The target is a phage tail protein from Pseudomonadota, possibly a single domain of it: MQVTGRVFITVKGQRLRSKEGAKLRNFGEVERTGVEADTGVAGYKEATRIPEIECTLIHASDTSLSDLLNIKSENISFDTDTGRSYVLRGAWCTGAFELASGELNVKFQGMKCEEA

The starting antibody Fv, numbered sequentially along each chain: VH: DVQLQESGPSLVKPSQTLSLTCSVTGDSLGLGIHSWIRKFPGNRLEYMGYVNFNGDTGYNPSLKSRISITRDTSKNQYYLDLNSVTTEDTATYYCANDDIEYWGQGTLVTVSA VL: DIVLTQSPATLSVTPGNSVSLSCRASQSVTKFSHWYQQKSHESPRLLIKYMKTLGSGIPSRFRGRGRGTRFRLSINSVETEDFGMYFCQQDYGSVYTFGGGTKLEIK

Here is the predicted structure of the unmutated complex.
Amino acid sequence: MQVTGRVFITVKGQRLRSKEGAKLRNFGEVERTGVEADTGVAGYKEATRIPEIECTLIHASDTSLSDLLNIKSENISFDTDTGRSYVLRGAWCTGAFELASGELNVKFQGMKCEEA
Amino acid sequence: DVQLQESGPSLVKPSQTLSLTCSVTGDSLGLGIHSWIRKFPGNRLEYMGYVNFNGDTGYNPSLKSRISITRDTSKNQYYLDLNSVTTEDTATYYCANDDIEYWGQGTLVTVSA
Amino acid sequence: DIVLTQSPATLSVTPGNSVSLSCRASQSVTKFSHWYQQKSHESPRLLIKYMKTLGSGIPSRFRGRGRGTRFRLSINSVETEDFGMYFCQQDYGSVYTFGGGTKLEIK
């Protein structure tokens, strides 16, 4: 999945104060890996992968680490500045940690990712 | 494909607990999110809450002290309990799956003395 | 809570004509608006998800469009099986809400 420049991430109708560089991984929920044979490339094998959003949030006084960690089944939008929208359905926070004063690294995973 | 069916009493007395069962076929409870929605007389729909694949719940704040949604994965069932009902809880109750995509047939529950 | 207001409350139409139903949200829901149909004695049926995307098995005479706070459901060449109730719904906010419904009836 390619990552565009500016991305807007929304949870429960609230836009998160995210920095540039947010990533959407494993759109389509599969990964295909090439398989080699003695005579050349034989094809590919397929594995299920969990769709994921990773971002860095600007930690304001109204942002709670516990609120983020309590996200257990929400629809999270990933909206690009090119007008594309993606929805991570049934999403949960897999972890959040402080990178530096005022910044949080956050990951969300979900049941399915759809383009809206 | 998934099919959902509500079951339970059609008449409940005020102050009692309304208890309903949703039975699911063609899918498992571990595959998605299961919701309860009700339709009042006059066609007003209200989202009540959900239970997810891990058993976590989220409830409409208007109901949060009275509602419980649970599941039994061995039976492919999930349950609604609504405590301390009044006549204003009279409605058709639906269960739904996968972000309100698949709905049960609905069951009318009347709350009266 | 995000309030969804549907208009008109009742819409009378002769089969074969086209109609448009409106839904207005009290605040932007971005693309998180959906449309449901409910015929007499049936369960609601998903028609449109994410503003524009047809639900599974939904005929192409149904079309959704909109922006942020204003959404429309259009039905080209209404058929007799289309009469019933239509609800918009949002799952953007922390509490999911439905519109009050539009009844589509034969003129």

All structures and binding outcomes here come from computation, and none has been measured.

What happens with VL D91H + Y92L + S94E, all in CDR-L3?

Prediction: Binding is far weaker than for the starting design. VL Y92 rests against target T10 and G13 and shares a backbone hydrogen bond with G13, VL S94 lies against target K12, and VL D91 only grazes target N75. The mutant has no reliable pose, so its new contacts are unknown and no single replacement can be blamed.

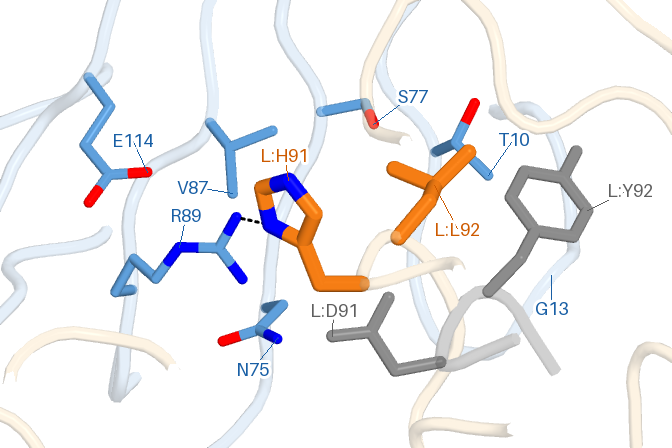
VL Y92L and D91H near target T10, G13, N75 and R89, with old side chains gray, new ones orange and target residues blue. These views use one predicted model apiece and draw its polar contacts as dashes; only those that persist from model to model count as bonds in the text.

How does VL Y50M + G93S + Y96R fare?

Prediction: It underperforms badly in silico and yields no dependable pose. VL G93 and Y96 hardly reach the target, but VL Y50, in CDR-L2, covers target V87, E114 and A116 and hydrogen-bonds to E114. Methionine has neither the ring nor the hydroxyl, which may account for the loss.

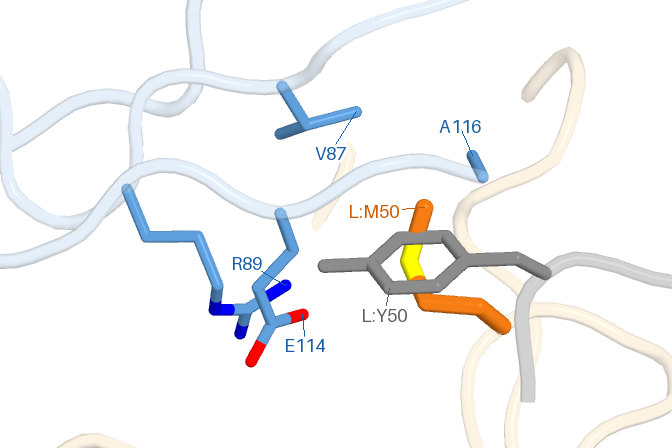
VL Y50M beside target V87, R89, E114 and A116.

What about VH G32F + VL Y50R?

Prediction: This pair binds much worse, and its placement is uncertain. Arginine could in principle pair with target E114, but it is probably a poor substitute for a ring over V87. Phenylalanine also adds bulk in CDR-H1, where VH G32 just brushes target M111.

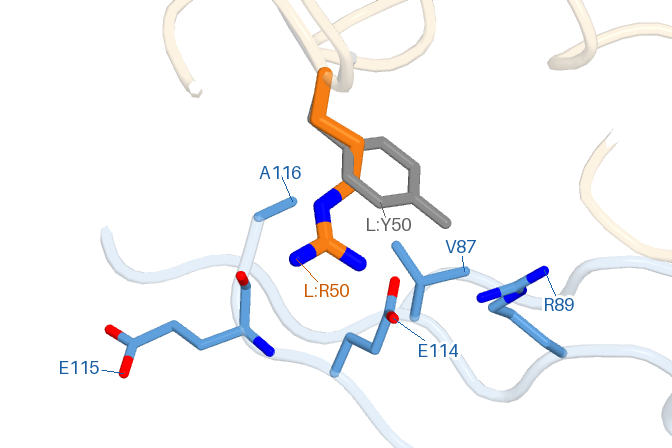
VL Y50R, laid onto the earlier design's pose, near target V87, R89 and E114.

Where does VL Y92V + S94R lead?

Prediction: Binding is far stronger, and this mutant becomes the running best. VL V92 gives up the tyrosine's contacts with target T10 and G13 and settles against K12. VL R94 leaves K12 for target S73 and E74, hydrogen-bonding to the S73 backbone and to N75, despite the like charge of target R89 nearby. The salt bridge to R89 passes from VH D99 to VH D98. Arginine's reach and hydrogen-bond donors plausibly suit this polar patch, though the two replacements are not tested apart here.

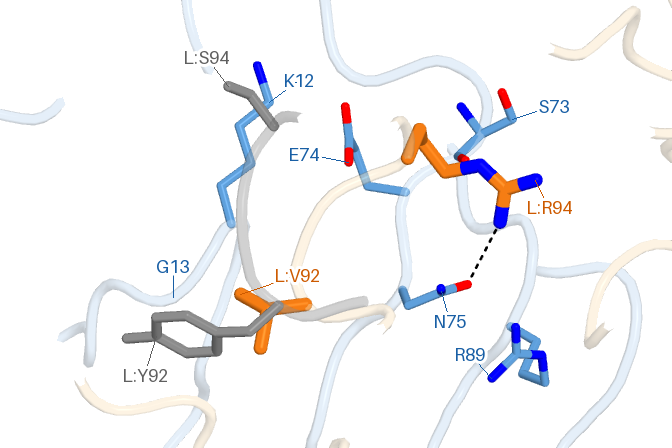
VL S94R and Y92V near target K12, S73, E74 and N75, with the old binder laid onto the new pose.

What does VH G32P + D99N with VL T30K do to the running best?

Prediction: It diminishes binding sharply, leaving no trustworthy pose. VH D99, in CDR-H3, lies against target R89, and asparagine removes a complementary charge there. Proline may distort CDR-H1, while lysine adds a charge where VL T30 only skims target T10. Any of these could be responsible.

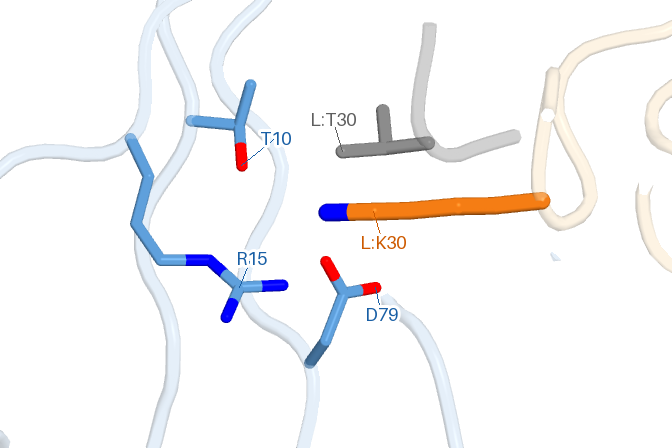
VL T30K near target T10, R15 and D79.

How about VL T30G + Y50M + Y96L?

Prediction: The mutant binds far worse and cannot be placed with confidence. In the running best, VL Y50 hydrogen-bonds to both target R89 and E114, and VL Y96 also bonds to R89. Methionine and leucine cannot supply those side-chain bonds, a likelier cause than losing the faint contact of VL T30.

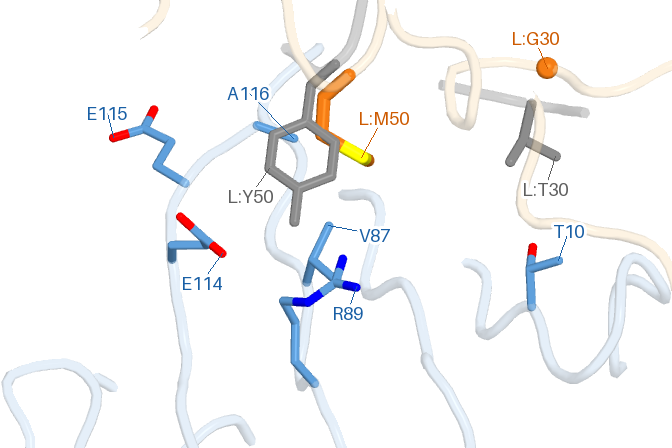
VL Y50M and T30G, laid onto the earlier design's pose, near target T10, V87, R89 and E114.

What follows from VH N52L + VL F32S?

Prediction: Binding is much weaker, with no credible pose. VH N52, in CDR-H2, hydrogen-bonds to target S73, which a leucine side chain cannot do. VL F32, in CDR-L1, spreads across target N75, S77 and V87, and serine is probably too small to cover that stretch of strand.

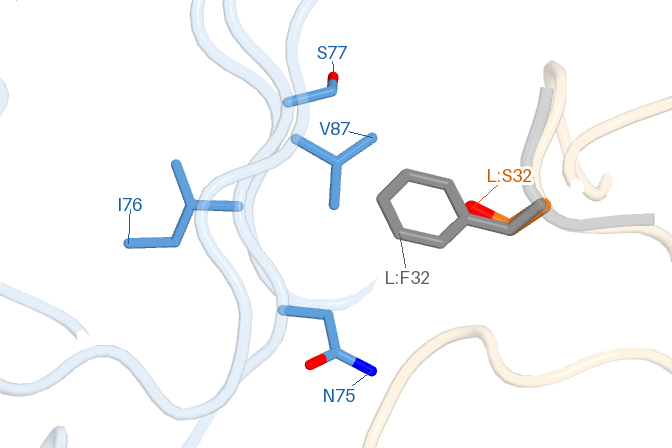
VL F32S, laid onto the earlier design's pose, near target N75, S77 and V87.

What does VL G93K do on its own?

Prediction: It boosts binding and is carried forward into the running best. The glycine scarcely meets target E74 and N75, whereas the lysine lies against target K12, taking over from VL V92. VL Y96 gains a hydrogen bond to target N75 as VL R94 loses its own, and the R94 backbone now bonds to target E74. Since two lysines do not attract by charge, the benefit may come from packing their hydrocarbon stems or from resettling the loop.

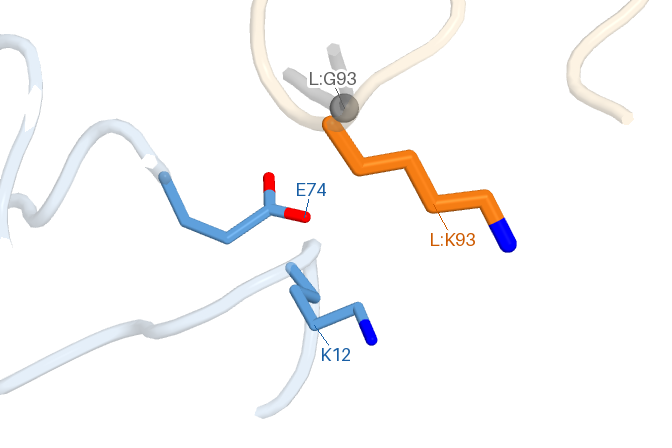
VL G93K beside target K12 and E74.

How does VL S28K + F32L + Y50I compare?

Prediction: It underperforms by a wide margin in silico, and its pose is unresolved. VL S28 is peripheral, just reaching target G13. The other replacements remove the rings that flank target V87, along with the hydrogen bonds of VL Y50. Hydrophobic character alone may not be enough on this surface.

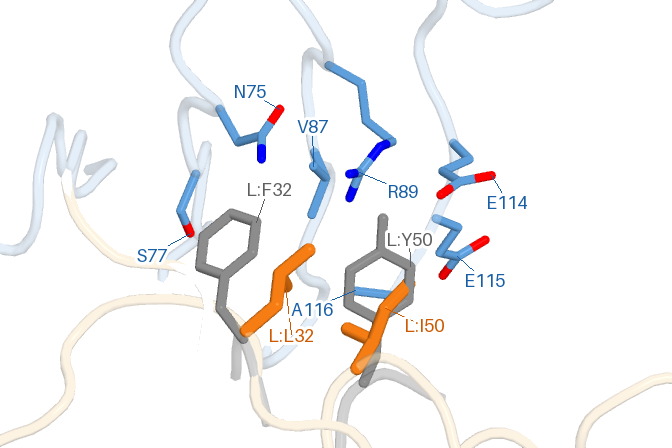
VL Y50I and F32L, laid onto the earlier design's pose, near target S77, V87, R89 and E114.

And VH N52Y with VL K49F + R94Y?

Prediction: Binding is far weaker, and no reliable pose emerges. VH N52 and VL R94 both hydrogen-bond to target S73, and the framework residue VL K49 forms a salt bridge with target E114. Phenylalanine cannot keep that bridge, and the tyrosines may fit poorly around S73.

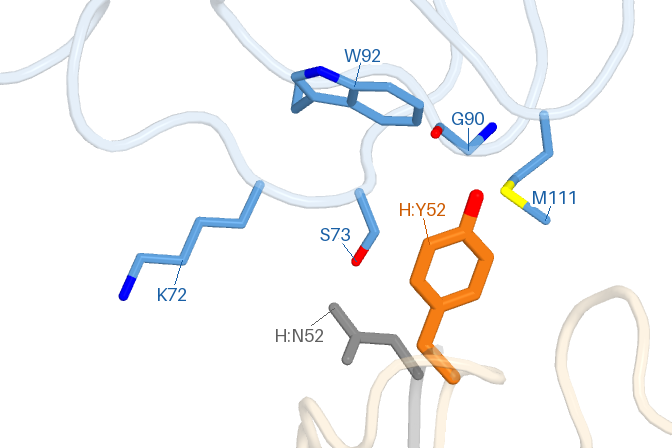
VH N52Y, laid onto the earlier design's pose, near target K72, S73 and W92.

What comes of VH D56Q, in CDR-H2?

Prediction: Binding is about the same, and the running best keeps its aspartate. Both side chains only graze target K72, so the charge seems to contribute little in this pose. VL T30 loses contact with target T10, and VL R94 with target E74, at no evident cost.

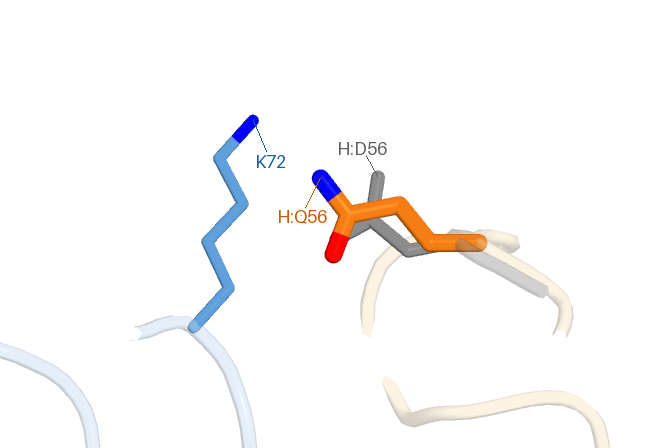
VH D56Q beside target K72.

What is the effect of VL Y50K + D91Y?

Prediction: This mutant binds much worse and has no dependable pose. VL D91 by now forms a salt bridge with target R89, and its backbone hydrogen-bonds to target N75. Tyrosine removes that charge, while lysine at VL 50 trades a hydrogen-bond partner of R89 for a like charge. Both replacements plausibly undermine the hold on this arginine.

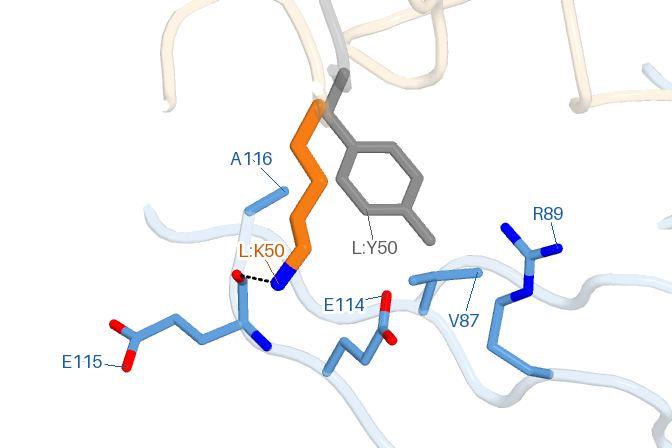
VL Y50K near target V87, R89 and E114.

How does VH I33N with VL T30L + T53I turn out?

Prediction: It outperforms the running best in silico and takes its place. In CDR-H1, VH I33 hardly meets target S73 and G90, but asparagine hydrogen-bonds to S73. VL L30 stays against target T10, as the threonine did, and VL I53 brings a nonpolar side chain onto target A116 where there was no steady contact. VH N52 and F53 let go of S73, VH Y50 moves against it, and VH D56 gains a salt bridge with target K72. The gain belongs to the three replacements together.

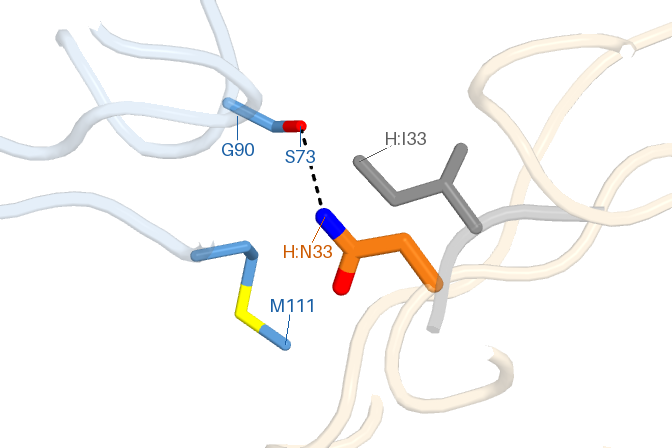
VH I33N near target S73, G90 and M111.

What about VH D56L?

Prediction: Binding is far weaker. The aspartate now lies against target K72 and pairs with its charge, whereas leucine makes only glancing contact. VH D99 also loses a salt bridge with target R89. The earlier tolerance of glutamine may reflect a pose in which the K72 bridge had not formed, or a preference for any polar side chain over leucine.

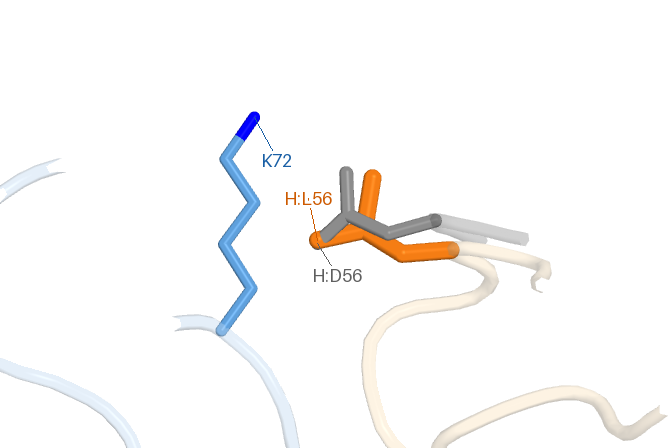
VH D56L beside target K72.

What happens with VL R94P?

Prediction: It diminishes binding greatly. The arginine hydrogen-bonds to target S73, including its backbone, while proline merely rests against target E74. The salt bridge between VH D56 and target K72 disappears too. This lone replacement supports a real role for the arginine, although proline may also reshape the loop.

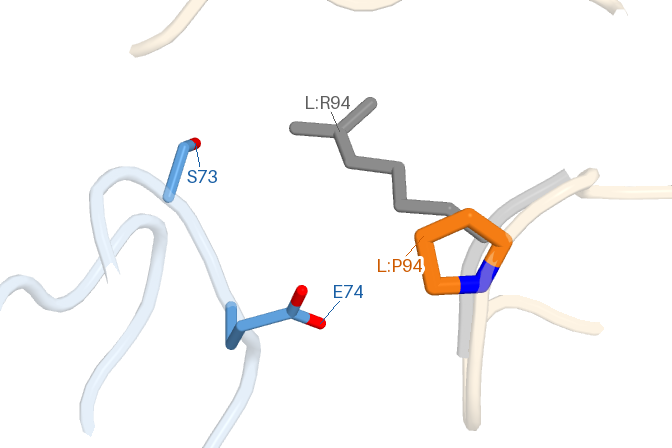
VL R94P near target S73 and E74.

How does VH N33H fare?

Prediction: The mutant binds worse. Histidine keeps the hydrogen bond to target S73 and adds contact with target M111, so the local contacts do not explain the drop. Elsewhere, VH E101 loses a salt bridge with target K112, and VH D99 sits near the like charge of target E114. The ring may shift CDR-H3 unfavorably.

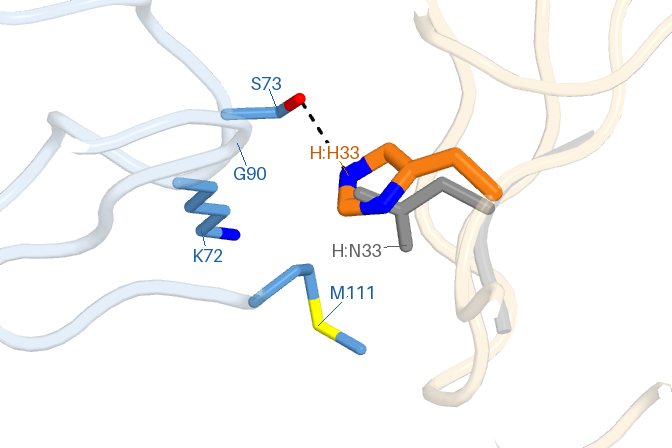
VH N33H near target S73, G90 and M111.

What does VL D91Y + Y96D do?

Prediction: It underperforms heavily in silico. VL Y91 keeps the backbone hydrogen bond to target N75 and leans on target R89, but the salt bridge is gone. VL D96 makes no steady contact, forfeiting the tyrosine's bond to N75, and VL R94 loses its bond to the target S73 backbone. Charge and ring apparently cannot trade places in this loop.

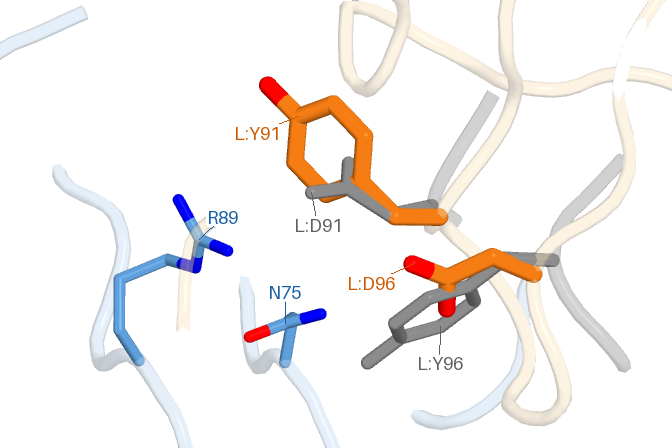
VL D91Y and Y96D near target N75 and R89.

The best design overall carries VH I33N and VL T30L + T53I + Y92V + G93K + S94R. It is predicted to bind far better than the start, with a confidently modelled interface: VH: DVQLQESGPSLVKPSQTLSLTCSVTGDSLGLGNHSWIRKFPGNRLEYMGYVNFNGDTGYNPSLKSRISITRDTSKNQYYLDLNSVTTEDTATYYCANDDIEYWGQGTLVTVSA VL: DIVLTQSPATLSVTPGNSVSLSCRASQSVLKFSHWYQQKSHESPRLLIKYMKILGSGIPSRFRGRGRGTRFRLSINSVETEDFGMYFCQQDVKRVYTFGGGTKLEIK

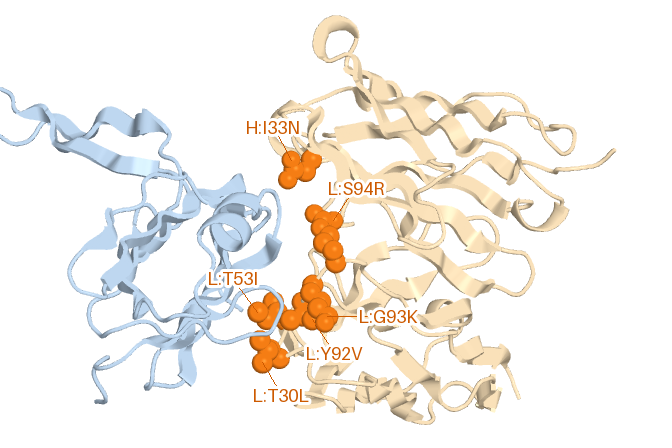
The whole final complex, with the target pale blue, the binder pale orange and side chains that differ from the start as orange spheres.

So what does this target want from a binder? Around target S73 and N75, the predictions favor hydrogen-bonding side chains: arginine at VL 94, a compact asparagine at VH 33 and tyrosine at VL 96. Over target V87 they favor the rings of VL F32 and Y50, with the tyrosine also bonding to target R89 and E114. Every mutant that replaces either ring is predicted to bind far worse, though each carries other replacements as well.

The predictions also favor matched charges: VH D56 for target K72, VL D91 and VH D99 for R89, VH D99 and E101 for K112, and VL K49 for E114. At the edges, the favored design sets VL L30 against target T10, VL I53 against A116 and VL K93 against K12.

The clearest things to avoid, each predicted to weaken binding on its own, are leucine at VH 56, proline at VL 94 and histidine at VH 33. Evidence from combined replacements also argues against removing the acids around target R89 or the aromatic cover over V87.